The starting design is an antibody Fv set against the strands and adjoining loops of a DUF5666 domain-containing protein from Actinomycetota.

Target: MAVTLATLALAAPAQSAGLAKTTLTIRADGLDLSGKVKSPRSSCLGNRTVKVYKQAGSEQKPATDSVIGSDTSQRQGNVGEWSTGNSGISGKVYARTGKTAGCKGDSSETIRARR

Starting design: VH: EVQLQQSGAELVRAGSSVKMSCKASGYIFSSDTTNWVKQRPGQGLEWIGYIGFYYGRSKYNEKFKGKTTLTVDKSSSTAYMQLRSLTSEDSAVYFCARTVPSDGFRYIEYWGQGTTLTVSS VL: DIQMTQTTSSLSASLGDRVTISCRASQDISNHVNWYQQKPDGTVKLLIYYANKLQSGVPSRFSGSGSGTDYSLTISNLEQEDIATYFCQQSLFTPYTFGGGTKLEIK

Predicted complex (target, then binder):
């Protein structure tokens, strides 16, 4: 009898609500690359591995595009911040962060970094 | 030629703070990044973090977050590192070192002579 | 964090020898390895960047090789001025990390 009440607690909305959205941004100050991790869930802002890619073709192809830097996001208020610093790379770049427990992954838009 | 001149040796008491400087001569490009590196006696090198010269954007090794503050004064071409709440573990040589990025390559091209910090109890 | 391992902490060799210093990363770092020389007086300079690229002004007897997780620095025709400690460093992932160093002595 009491055991069935414990199983109702396992259906907590957090599991049924799915993974929280992640919005990953990228900016370039010259060749200095940085950005933000945004999410409605504060536990998704920090400790996210962010990889920055050099886009070789017309589309993002993370399986073959070169990784030119990586950082772990650090929470700052209501956003996560990431930075890989100056890459020395001009041209098309984008960032990605993977899915985690409770958090969806995301790819940023592609931008052009210019000297 | 770029040269980095670091401030002189420091002898300070535990619990205090210290601020050391790293002045660059020669051209300073907007893309320049100043790294800080710790070396305890007889030990290896430990990256503290970097600060970009133009925008002041910094990144810290998590191990040193809360211990250190990196700043830049563009008008004097000088980078600074402040260490707070000093303990004997902070006794080390501290290098500033400059990266001029090249095509996705990040390497520390120019090194200062180091600043020796001795923390007395 | 990426660990950089130099298993040999000290190495003794004769003038004219060829020595190889190894460095292993805890994961693939795609040739983002730099090599530094620290002289006995404490001065540090860059020798090799991006695994195998020779820095301007560095003698050609220094060379780098490797890929993936395994990298090495080779010094051919060892000279007295090569007495130093040699560090590898990865620069792909923050925090950037150094190997423990290999002290080279001339016997």
């Amino acid at each position: 009898m009491a055991v069935t009440l414990a199983t109702l607690a396992l259906a907590a909305p957090a599991q049924s609500a799915g993974l929280a959205k992640t919005t990953l941004t990228i900016r370039a100050d010259g060749l200095d690359l940085s950005g933000k991790v945004k999410s409605p869930r504060s536990s998704c802002l920090g400790n996210r591995t962010v990889k920055v890619y050099k886009q070789a073709g017309s589309e993002q192809k993370p399986a073959t595009d070169s990784v030119i830097g990586s950082d772990t996001s650090q929470r700052q208020g209501n956003v996560g911040e990431w930075s890989t610093g100056n890459s020395g790379i001009s041209g098309k770049v984008y960032a990605r962060t993977g899915k985690t427990a409770g958090c969806k992954g995301d790819s940023s838009e592609t931008i052009r970094a210019r000297r | 030629e770029v040269q980095l001149q670091q401030s002189g040796a420091e002898l300070v008491r535990a619990g205090s703070s210290v601020k050391m400087s790293c002045k660059a001569s020669g051209y300073i490009f907007s893309s320049d990044t100043t790294n800080w590196v710790k070396q305890r006696p007889g030990q290896g090198l430990e990256w503290i973090g970097y600060i970009g010269f133009y925008y002041g954007r910094s990144k810290y090794n998590e191990k040193f977050k809360g211990k250190t503050t990196l700043t830049v004064d563009k008008s004097s071409s000088t980078a600074y590192m402040q260490l707070r709440s000093l303990t004997s573990e902070d006794s080390a040589v501290y290098f500033c070192a400059r990266t001029v990025p090249s095509d996705g390559f990040r390497y520390i091209e120019y090194w200062g002579q180091g600043t020796t910090l001795t923390v007395s109890s | 964090d990426i660990q950089m391992t130099q298993t040999t902490s000290s190495l003794s060799a004769s003038l004219g020898d060829r020595v190889t210093i190894s460095c292993r990363a805890s994961q693939d770092i795609s040739n983002h390895v730099n090599w530094y020389q620290q002289k006995p007086d404490g001065t540090v300079k860059l020798l090799i960047y991006y695994a195998n690229k020779l820095q301007s002004g560095v003698p050609s007897r220094f060379s780098g090789s490797g890929s993936g997780t395994d990298y090495s620095l080779t010094i051919s025709n060892l000279e007295q001025e090569d007495i130093a400690t040699y560090f590898c460093q990865q620069s792909l992932f923050t925090p950037y990390t150094f190997g423990g160093g290999t002290k080279l002595e001339i016997k």

Binder residues carry H: (heavy chain) or L: (light chain) and are numbered sequentially along each chain; unprefixed residues belong to the target. In CDR-H2, H:Arg57 and H:Lys59 form salt bridges with Asp29 and Asp71. CDR-H3 lies along Thr84 to Gly88, and CDR-L3 pairs backbone to backbone with Ser70. All structures and effects on binding here are computed predictions, not laboratory measurements.

If H:Pro101 to Tyr and H:Gly104 to Trp go in together, is the predicted complex more or less stable? Far less stable. The proline packs on Asn86 and the glycine's backbone hydrogen-bonds to Ser87, but neither replacement can be placed with confidence. The pair may distort CDR-H3, though their effects cannot be separated.

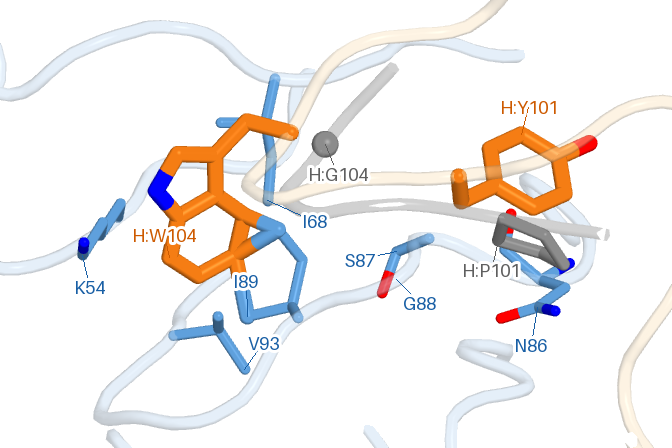
H:Pro101 to Tyr and H:Gly104 to Trp near Asn86, Ser87 and Gly88, with old side chains gray, new ones orange and target residues blue. The close-ups each come from a single predicted structure, whose polar contacts are dashed; a bond that most other predictions lack is treated as absent in the text.

How does L:Leu92 to Phe affect predicted binding? Unfavourably. Leucine packs on Gly69 while its backbone bonds to Ser70; with phenylalanine, the pose is uncertain. A rigid ring may fit poorly so near the target's strand.

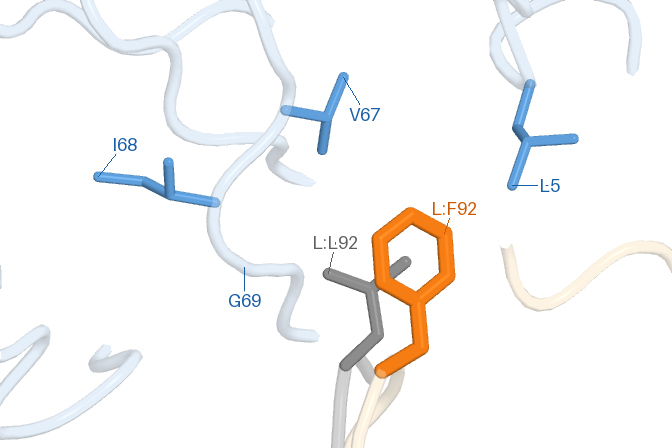
L:Leu92 to Phe beside Val67, Ile68 and Gly69.

Is H:Tyr50 to Ala a predicted gain or loss? Seemingly neither, so the tyrosine stays. Alanine gives up hydrogen bonds to Ser83 and the Gly85 backbone, along with packing on Gly85. Those contacts apparently contribute less than their appearance suggests.

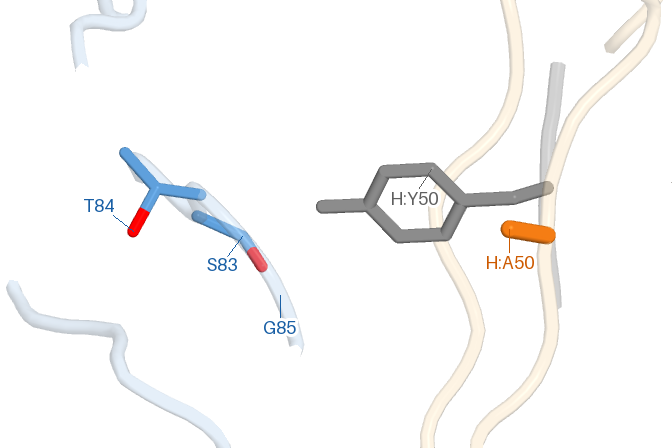
H:Tyr50 to Ala beside Ser83, Thr84 and Gly85.

Does H:Ser102 to Leu with L:Leu92 to Tyr strengthen the modelled hold? No, it becomes much weaker. The serine only grazes Gly88, and neither new residue finds a reliable position. An aromatic at L:92 is again suspect, but the heavy-chain mutation could also be responsible.

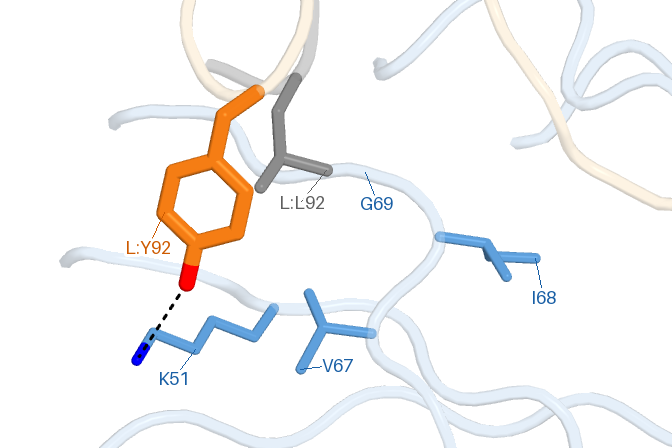
L:Leu92 to Tyr near Lys51, Val67, Ile68 and Gly69.

Does H:Tyr55 to Ile tend to improve or spoil predicted binding? It improves it, and this variant becomes the working design. Tyrosine packs on Asp29, whereas isoleucine packs on Asp32 as well. H:Arg57 gains a salt bridge to Asp32 and L:His32 bonds to the Val67 backbone, although hydrogen bonds to Ser34, Ser83 and the Asn86 backbone lapse. The compact side chain plausibly lets the arginine settle against the acidic patch.

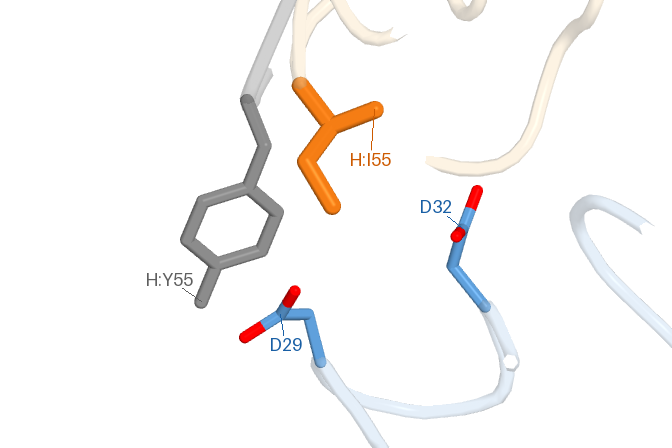
H:Tyr55 to Ile beside Asp29 and Asp32.

Is H:Pro101 to Ile with H:Gly104 to Glu a predicted upgrade or downgrade from the working design? A large downgrade. The Asn86 packing and Ser87 backbone bond give way to an unresolved pose. Proline and glycine both have unusual backbone preferences, so replacing them together may alter the loop's shape.

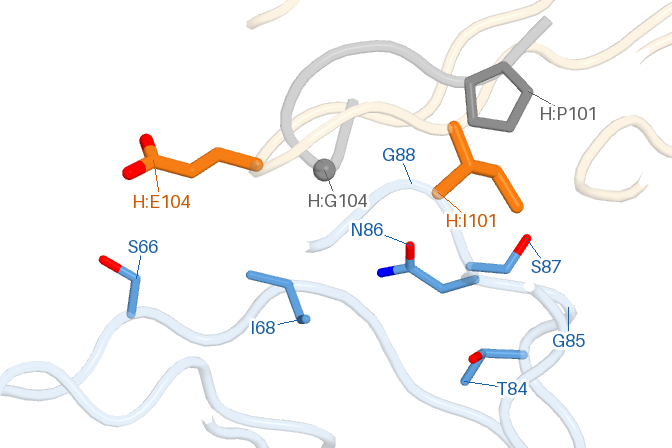
H:Pro101 to Ile and H:Gly104 to Glu near target residues Thr84 to Gly88.

Would H:Tyr50 to Trp and H:Arg57 to Trp make the modelled complex more or less stable? Much less stable. The tyrosine rests on Gly85 and the arginine bridges Asp29 and Asp32, while neither tryptophan is confidently placed. Lost charge pairing is a likely cause, but crowding at H:50 could contribute.

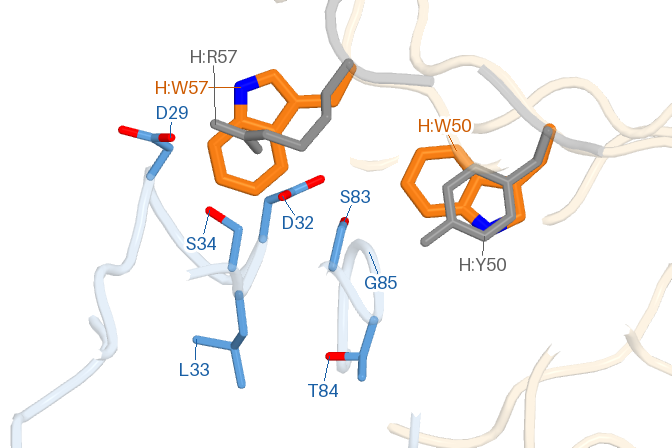
H:Tyr50 to Trp and H:Arg57 to Trp, overlaid on the earlier design's pose, near Asp29, Asp32, Ser34 and Gly85.

What is the predicted effect of L:Leu92 to Phe now that H:Ile55 is present? Strongly unfavourable. Leucine here packs on Val67 and Gly69 and keeps its backbone bond to Ser70; phenylalanine again leaves the pose in doubt. The same mutation has cost ground in both backgrounds, suggesting that this site prefers an aliphatic shape.

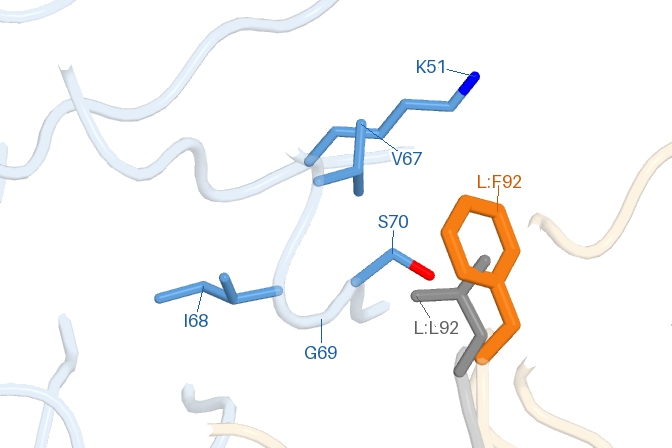
L:Leu92 to Phe near Val67, Gly69 and Ser70.

Is H:Gly104 to Phe a gain or a loss for computed binding? A loss. The ring packs on Ile68 and Ile89, but the backbone bond to Ser87 disappears, as does the bond from L:His32 to Val67. Hydrogen bonds to Ser83 and Ser34 return. The new hydrophobic contact seemingly fails to repay the loss of glycine's flexibility.

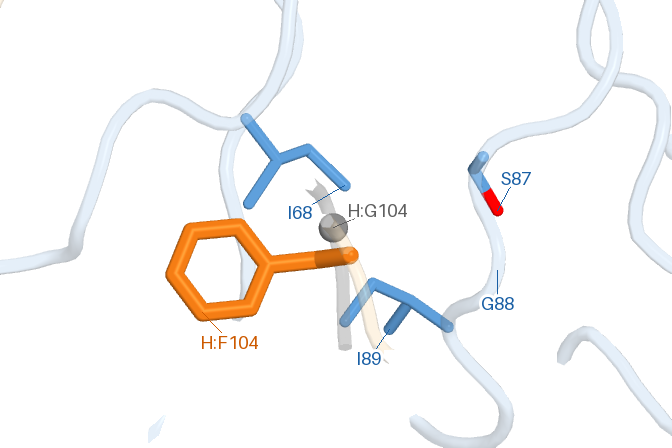
H:Gly104 to Phe near Ile68, Ser87 and Ile89.

Does H:Pro101 to Tyr alone strengthen the predicted hold? No, it weakens. Tyrosine packs on Asn86 just as proline does, so the contacts do not explain the decline.

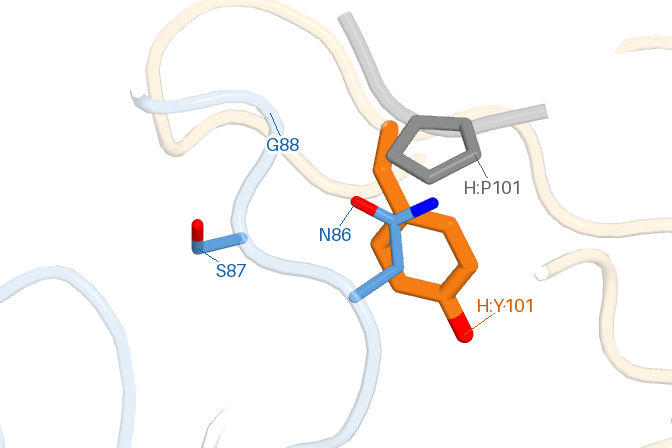
H:Pro101 to Tyr near Asn86, Ser87 and Gly88.

Do H:Phe105 to Gly and L:Phe93 to His together improve or spoil modelled binding? They improve it, and both join the working design. H:Phe105 only brushes Ser87, and glycine stays in light contact with Ser87 to Ile89. At L:93, packing on Lys51 and Ser70 is exchanged for a hydrogen bond to Ser70, a natural partner for histidine. H:Tyr50 and H:Arg57 regain their bonds to Ser83 and Ser34, while the H:Gly104 bond to Ser87 and the L:His32 bond to Val67 go. Neither mutation can be credited alone.

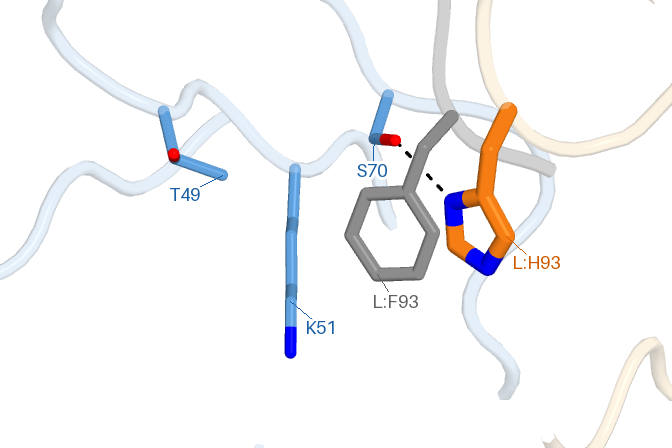
L:Phe93 to His near Thr49, Lys51 and Ser70.

Should H:Ile55 to Tyr count as a predicted upgrade or downgrade? A downgrade. Restoring tyrosine removes both the packing on Asp32 and the H:Arg57 salt bridge to it, although the H:Ser31 backbone gains a bond to Asn86. This reversal supports the idea that isoleucine helps by bringing Asp32 into the interface.

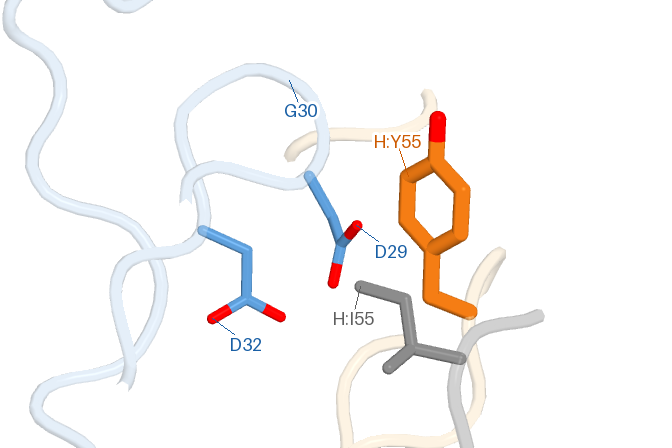
H:Ile55 to Tyr beside Asp29, Gly30 and Asp32.

With H:Ser31 to Ile and H:Arg57 to Asn, is the computed complex more or less stable? Far less stable. Serine's hydrogen bonds to the Asp29 and Leu31 backbones become mere packing on Gly30. Asparagine hydrogen-bonds to Asp32 but cannot form arginine's salt bridges, and H:Ile55 slips off Asp32. Removing the like charge near Arg27 apparently does not compensate, though either mutation may drive the loss.

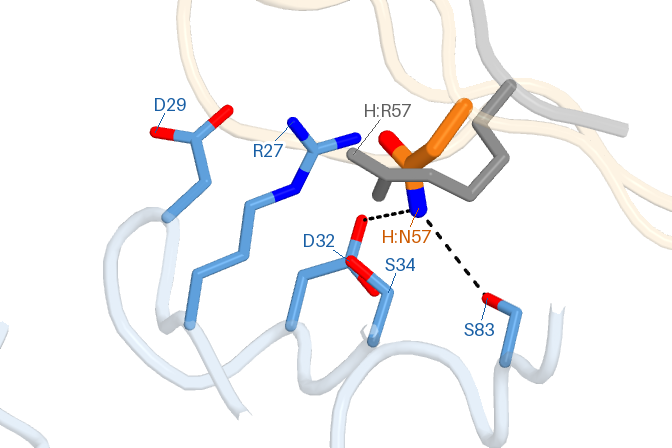
H:Arg57 to Asn near Arg27, Asp29, Asp32 and Ser34.

How does H:Pro101 to Arg affect predicted binding? Favourably, and it enters the working design. Proline at this stage packs on Leu31 and Asn86 and bonds through its backbone to Arg115. Arginine makes no lasting target contact, but the neighbouring H:Val100 gains a backbone bond to Asn86. The benefit may come from a loop adjustment, although the contacts do not show why arginine helps where tyrosine does not.

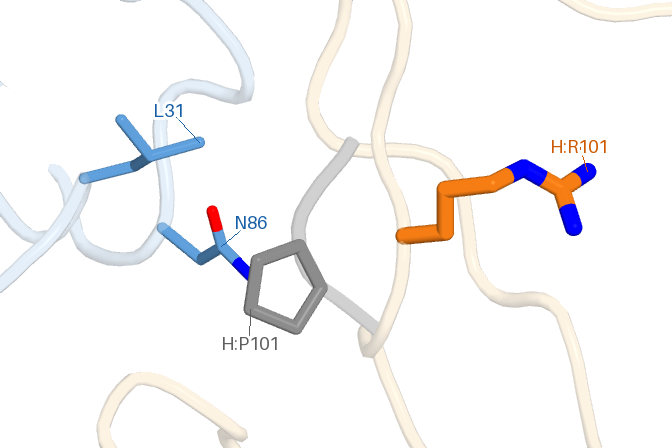
H:Pro101 to Arg near Leu31 and Asn86.

Is L:Ala51 to Thr a predicted gain or loss? A wash, and it is not kept. Neither residue steadily touches the target from this CDR-L2 position, and a new bond from H:Lys65 to Gln74 makes no evident difference.

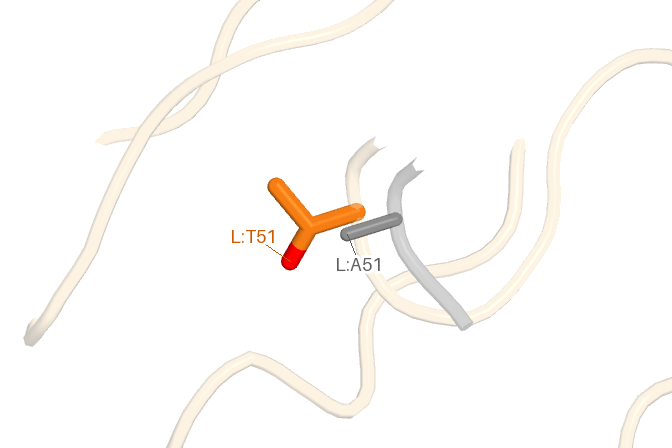
L:Ala51 to Thr, with no target residue close enough to draw.

Does H:Ser58 to Thr strengthen the modelled hold? No, it stays roughly where it is, and serine remains. Neither side chain engages the target consistently. H:Arg101 now packs on Arg115, but this also brings like charges together.

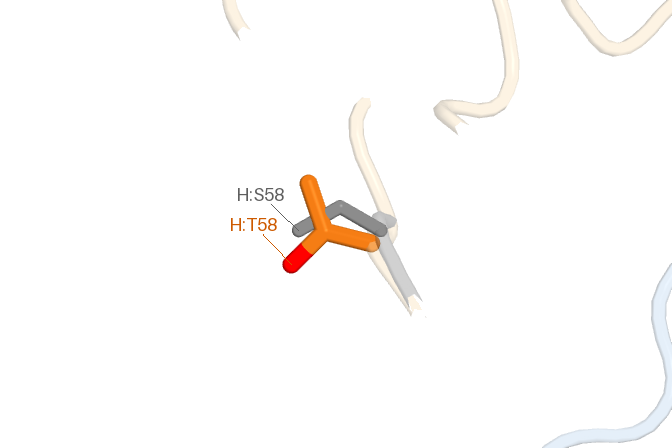
H:Ser58 to Thr, with no target residue close enough to draw.

The best design overall carries H:Tyr55 to Ile, H:Pro101 to Arg, H:Phe105 to Gly and L:Phe93 to His. It is predicted to bind far better than the start, with a confidently modelled interface.

Final design: VH: EVQLQQSGAELVRAGSSVKMSCKASGYIFSSDTTNWVKQRPGQGLEWIGYIGFYIGRSKYNEKFKGKTTLTVDKSSSTAYMQLRSLTSEDSAVYFCARTVRSDGGRYIEYWGQGTTLTVSS VL: DIQMTQTTSSLSASLGDRVTISCRASQDISNHVNWYQQKPDGTVKLLIYYANKLQSGVPSRFSGSGSGTDYSLTISNLEQEDIATYFCQQSLHTPYTFGGGTKLEIK

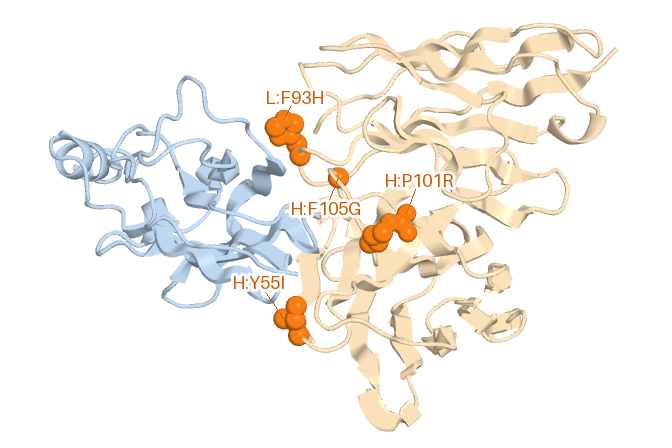
The whole final complex, with the target pale blue, the binder pale orange and side chains that differ from the start as orange spheres.

The predictions favour a binder that meets Asp29 and Asp32 with a positive charge at H:57 and a compact, branched isoleucine at H:55. Along the Ser70 strand, they favour leucine at L:92, with backbone bonds from L:92 and L:Thr94. Histidine at L:93 adds a polar contact, though its benefit is seen only together with glycine at H:105. H:Lys59 pairs with Asp71 and H:Arg106 grips Ile68 and Thr84 throughout, but neither is tested by mutation.

Along Thr84 to Ser87, the models favour a CDR-H3 that makes hydrogen bonds, with glycine kept at H:104 and arginine at H:101. H:Tyr50 touches this stretch but appears dispensable in the starting design. The changes to avoid are aromatic rings at L:92, H:55, H:101 and H:104, and probably any that remove the charge at H:57.